Q: What is the target?

A: It is a response regulator from the archaeon Natronococcus, and the sequence shown may cover just its CheY-like receiver domain.

Q: The target sequence is: MGTVTASESTNILLVEDNPGDVTLVREAFDEVADDVRIDTVPDGDEAMRVLSERRETGTLPDILLLDLNVPGMHGLELLESLQKSPELTAIPVIVLTCSDDETDIAESYNRRANAYLTKPDSSDGFVSLAQAVDEFWLRTAKLPTAPAV

The starting design, a 93-residue minibinder, is: PSPEELLERVQSIRIDPKNPEASQRKLIRLLREARDDPELLKDEWVRRHLIGMSRLNGIVFLYFDPDASPDSPEGKSFAEFKEAFKEYLEALQ

Backbone model:
């Protein structure tokens, strides 16, 4: 009741305006992992506002999942804006989008996107993505609670 | 290398699921360099970027090739990458 939770969770910021895709991502992670929190923003402008606020409070997300095709600030512009801050540049960015256009892929990498994935076409595909995050991030690569010497 | 030089090398990595060995080779080298150099191990930004990039590499490989044979070239490369990453994380602790 009055106790502050000590639960640690991995925070994912999902930049996605399609509510169906948001639901698929949330359901996939709910099925696979208990300790992931997914916050969503519908566009790049809101993404930058949230990221700026979290930089100031030390609560930046652990992973950014970015759909390029969102309203307002396009995802490529968001990628470019992230490069202006060392704290934001350090956040791993997975571009997760319906586009497999070679131009969009090239432009994402030119703006230092680290990975470009086409959105799954089924709920099983979203579960596979959540499984990959769970296995590698939550089980294999989990960091200690404090920096080691 | 200096922390700044290593950081630029990490930031330039592109993880291409169609050519997973390329990023894995770069990461293996960077992880070993950082593991073996106390100045690189202490650097907060090197740690953040190297861990983040390594996590992405692992996630992308598992997502695109979940059924890859451990005996395939891709599977062997990924196994070596996982070993290098594990050793780096152990050195941080």

Where does it sit?

A: On a largely nonpolar surface that includes the target's Pro92, Ile94, Leu117 and the helix carrying Ala132, Phe136 and Trp137. The binder faces it mainly with its fourth and fifth helices. All structures and binding effects here are computed, and none is measured.

Q: Is binding gained or reduced by changing the binder's leucine 56 to valine and leucine 89 to serine?

A: Gained, the predictions say. In helix 4, the smaller Val56 still touches the target's Pro92, Ile94 and Asn114. In helix 5, Leu89 lay against the target's Ala141, whereas Ser89 only grazes Leu143. Among other adjustments, the binder's Arg55 forms a salt bridge with the target's Asp62, and its Phe85 reaches Leu143. Neither change can take the credit alone, and both enter the working design.

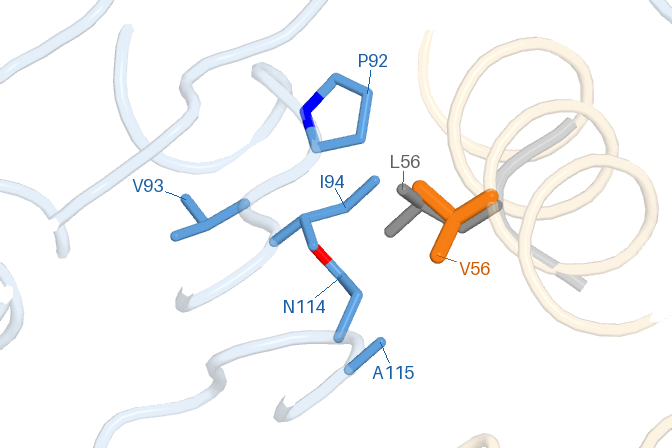
Leucine 56 to valine near the target's Pro92, Ile94 and Asn114, with the old side chain gray, the new one orange and target residues blue. These views use one predicted model apiece and draw its polar contacts as dashes; the text counts only contacts that most of the models share.

Q: Does changing glutamate 44 to tyrosine and tryptophan 45 to histidine leave binding intact?

A: No, it is predicted to impair binding severely, and no reliable complex emerges. In helix 4, Glu44 touched the target's Val149, and Trp45 covered Pro86, Glu87 and Ala90. A smaller, more polar histidine may cover that patch poorly, though the tyrosine could also be responsible.

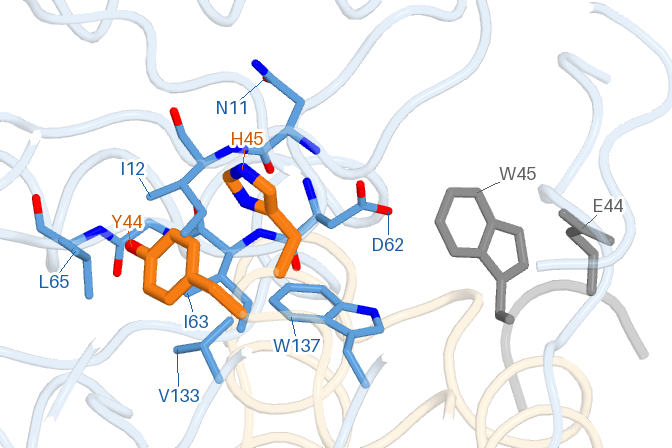
Glutamate 44 to tyrosine and tryptophan 45 to histidine, overlaid on the earlier pose, with target residues including Asp62, Ile63 and Trp137.

Q: Would serine 89 to lysine be expected to raise or lower binding relative to the working design?

A: Lower it sharply, most likely. The binder no longer finds a dependable placement. Ser89 only skimmed the target's Leu143, so there is little contact to lose. Perhaps a long, charged side chain is unwelcome beside that nonpolar residue.

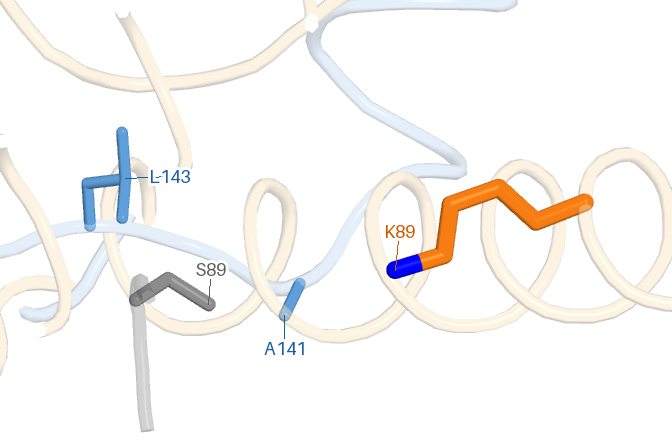
Serine 89 to lysine, overlaid on the earlier pose, beside the target's Ala141 and Leu143.

Q: Is a design with glutamine 11 to glutamate and arginine 55 to valine likely to gain or lose affinity?

A: Likely to lose a great deal, with its position on the target left uncertain. Gln11, in helix 1, rested on the target's Arg112. Arg55, in helix 4, paired with Asp62 and lay against Trp137. Valine may be too short to reach that ring, but its effect cannot be separated from the glutamate's.

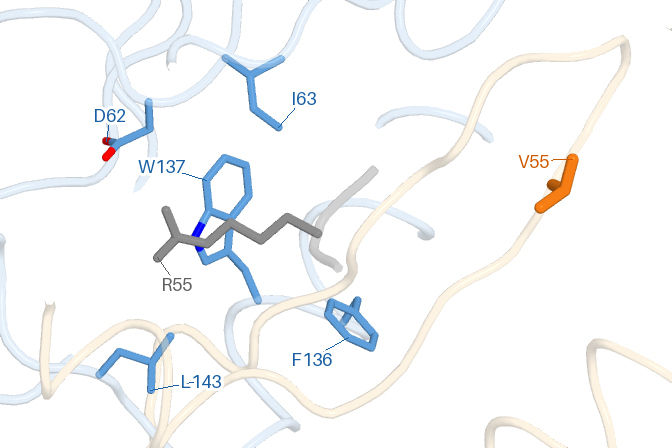
Arginine 55 to valine, overlaid on the earlier pose, near the target's Asp62, Phe136 and Trp137.

Q: Is the interaction likely to be reinforced by methionine 53 to glutamine and isoleucine 59 to lysine?

A: No, it is likely to be badly undermined, and no trustworthy bound structure appears. In helix 4, Met53 touched the target's Asn114, while Ile59 nestled among Ala132, Val133 and Trp137. Burying a charge among nonpolar groups is costly, so lysine is the natural suspect, although glutamine may contribute.

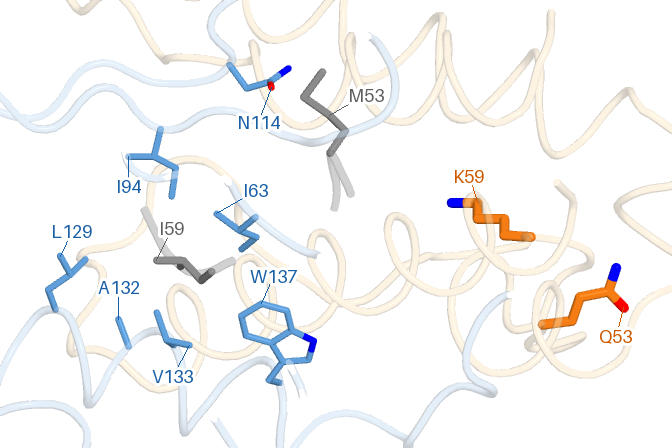
Isoleucine 59 to lysine and methionine 53 to glutamine, overlaid on the earlier pose, near the target's Asn114, Ala132, Val133 and Trp137.

Q: Is binding gained or reduced with serine 12 to glutamate and valine 56 back to leucine?

A: Greatly reduced, by prediction. Position 12, in helix 1, has no lasting target contact with either side chain. Leu56 keeps the target's Ile94 and Asn114 but trades Pro92 for Ala115. Valine may fit here better, yet this modest rearrangement hardly explains the size of the loss, and the glutamate could matter too.

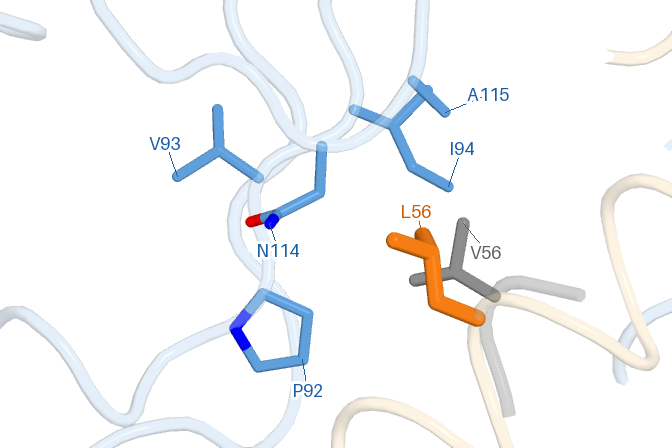
Valine 56 to leucine among the target's Pro92, Ile94, Asn114 and Ala115.

Q: Does glycine 52 to glutamate leave binding intact?

A: No, modelled binding falls steeply. Gly52, in helix 4, just brushed the target's Pro92, and glutamate now presses against it. The binder's Lys82 gains contact with Phe136, but Val56 leaves Pro92, Phe85 leaves Leu143, and the Arg55 salt bridge breaks. There seems to be little room for a large, charged group here.

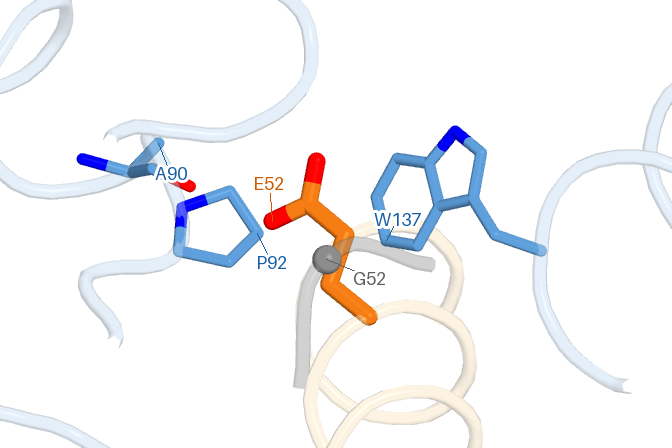
Glycine 52 to glutamate near the target's Ala90, Pro92 and Trp137.

Q: Would arginine 55 to methionine be expected to raise or lower binding?

A: Raise it, most likely. Methionine keeps the contact with the target's Trp137 and gives up the salt bridge to Asp62. The binder's Val56 also loses Pro92, and its Ile59 loses Trp137, so added contacts do not explain the gain. Plausibly, a long, uncharged chain suits the aromatic ring and avoids the cost of stripping water from arginine. Met55 joins the working design.

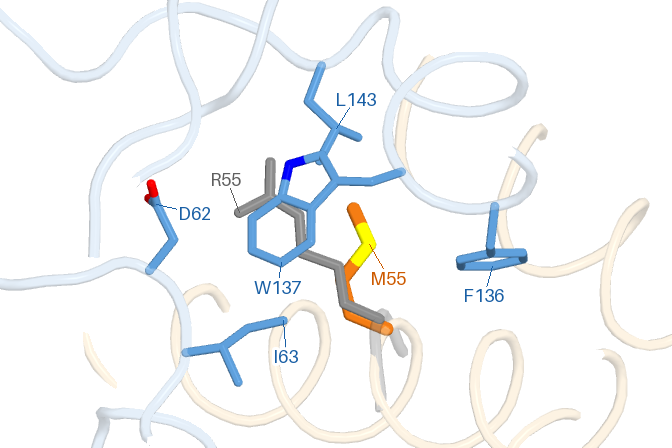
Arginine 55 to methionine near the target's Asp62, Phe136 and Trp137.

Q: Is the histidine 49 to phenylalanine design likely to gain or lose affinity?

A: Likely to lose heavily. Both rings lie against the target's Thr89 and Ala90 from helix 4, so the contacts do not account for it. Histidine's smaller size or polarity may suit this spot.

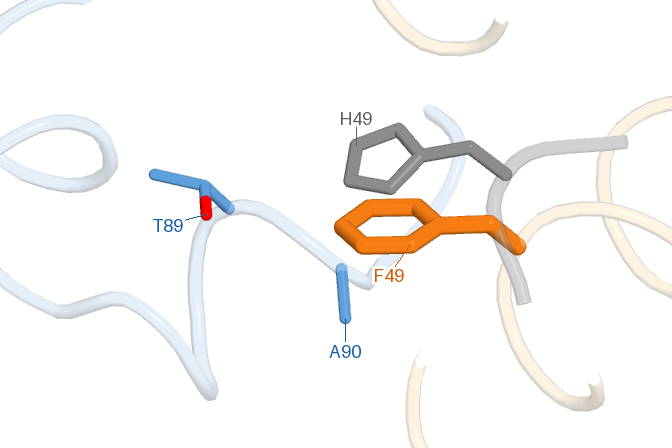
Histidine 49 to phenylalanine beside the target's Thr89 and Ala90.

Q: Is the interaction likely to be reinforced by arginine 14 to leucine?

A: No, likely much weakened. From the loop after helix 1, Arg14 lay on the target's Tyr109 and hydrogen-bonded to Asn110. Leucine keeps Tyr109, but its side chain cannot make that bond, which probably drives the loss. The binder's Val56 regains Pro92 without making up for it.

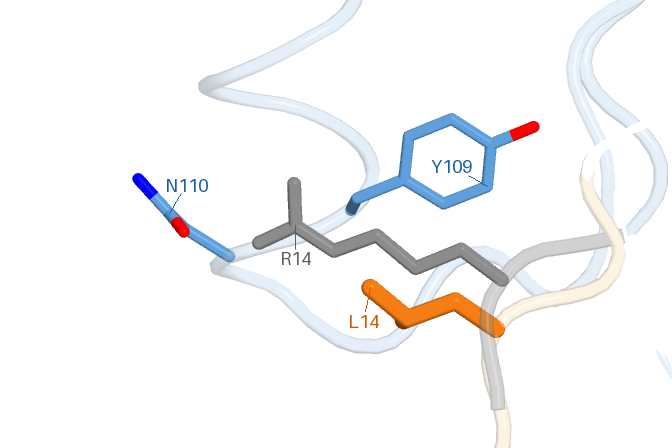
Arginine 14 to leucine beside the target's Tyr109 and Asn110.

Q: Is binding gained or reduced with serine 54 to valine and methionine 55 to serine?

A: Markedly reduced in the prediction. In helix 4, Ser54 grazed the target's Phe136, while Val54 has no consistent partner. Ser55 touches Phe136 and Trp137, but the binder shifts, its Arg48 leaving Ala90 and its His49 leaving Thr89. Shortening position 55 may make the helix resettle, though either change could be the cause.

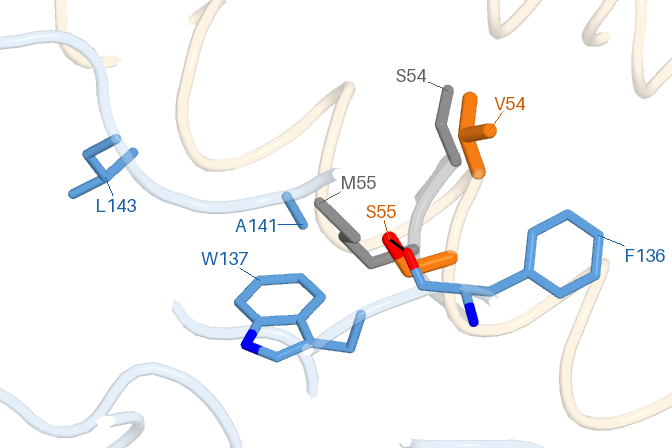
Methionine 55 to serine and serine 54 to valine near the target's Phe136, Trp137 and Leu143.

Q: Does phenylalanine 81 to methionine leave binding intact?

A: No, a large loss is predicted. Position 81, in helix 5, still meets the target's Phe136, and the binder's Lys82 and Phe85 even add contacts with Phe136 and Thr140, respectively. A rigid ring may fit against Phe136, or brace the binder, better than a flexible chain.

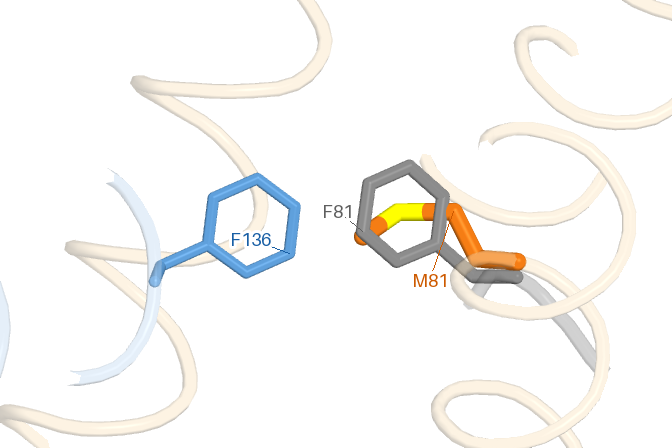
Phenylalanine 81 to methionine beside the target's Phe136.

Q: Would serine 12 to tryptophan be expected to raise or lower binding?

A: Lower it, most likely. Ser12 scarcely reached the target's Arg112, and tryptophan settles against it. However, the binder's Arg48 and His49 lose Ala90 and Thr89, respectively, suggesting that the added bulk disturbs the fit elsewhere.

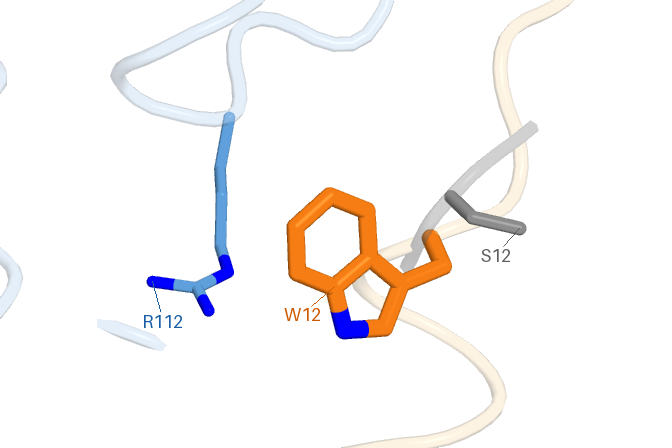
Serine 12 to tryptophan beside the target's Arg112.

Q: Is the phenylalanine 85 to isoleucine design likely to gain or lose affinity?

A: Likely to lose affinity. From helix 5, Phe85 spanned the target's Phe136 and Leu143. Isoleucine keeps only Phe136, so being nonpolar is apparently not enough without the ring's reach.

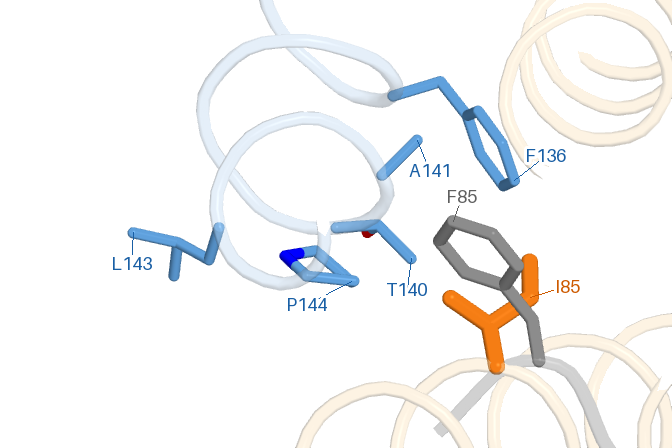
Phenylalanine 85 to isoleucine near the target's Phe136 and Leu143.

Q: Is the interaction likely to be reinforced by leucine 62 to proline and phenylalanine 64 to isoleucine?

A: No, likely undermined by a wide margin. In helix 4, Leu62 touched the target's Ala132, Glu135 and Phe136, and proline keeps only Ala132. Ile64 hardly reaches Leu117, which Phe64 rested on. The binder's Tyr63 gains a hydrogen bond to the Thr118 backbone but loses Ser128, and its Ile59 loses Ala132. Both lost packing and proline's tendency to distort helices may contribute.

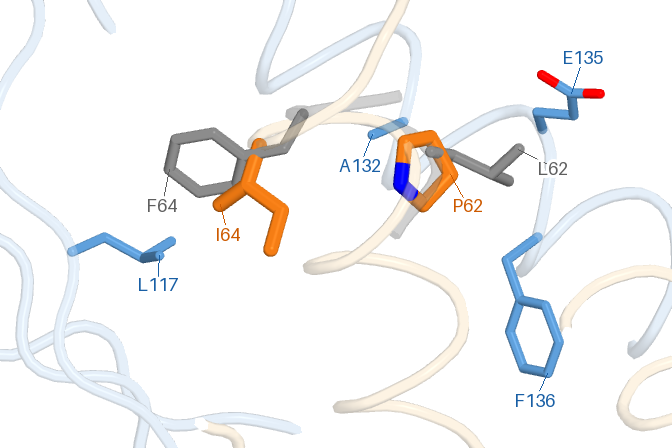
Leucine 62 to proline and phenylalanine 64 to isoleucine near the target's Leu117, Ala132, Glu135 and Phe136.

Q: Which design is best overall?

A: The one carrying Met55, Val56 and Ser89. It is predicted to bind far better than the start, with a confidently modelled interface.

Its sequence is: PSPEELLERVQSIRIDPKNPEASQRKLIRLLREARDDPELLKDEWVRRHLIGMSMVNGIVFLYFDPDASPDSPEGKSFAEFKEAFKEYSEALQ

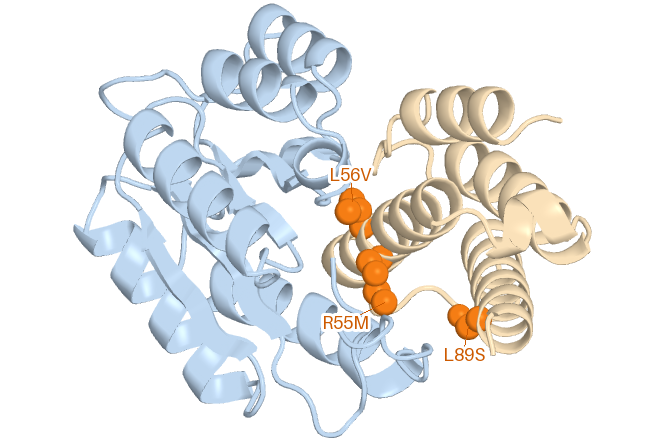
The whole final complex, with the target pale blue, the binder pale orange and side chains that differ from the start as orange spheres.

Q: What does this target want from a binder?

A: The predictions favor a closely fitted nonpolar face on helix 4, with methionine at 55 against the target's Trp137. The best design also has Val56 on Ile94, Ile59 on Ala132 and Val133, Leu62 on Phe136, Phe64 on Leu117 and Trp45 on Pro86, though these are varied only in pairs. In helix 5, aromatic rings at 81 and 85 are favored against the target's Phe136, with Phe85 extending to Leu143.

Two polar binder residues appear worth keeping: Arg14, for its hydrogen bond to the target's Asn110, and His49, against Thr89 and Ala90. The predictions favor small residues at binder positions 12, 52 and 89, and argue against glutamate at 52, lysine at 89 and, less certainly, charge at 59, a short side chain at 55 or proline at 62. The salt bridge to the target's Asp62 appears dispensable, and a new contact is no sure benefit if it disturbs the surrounding fit.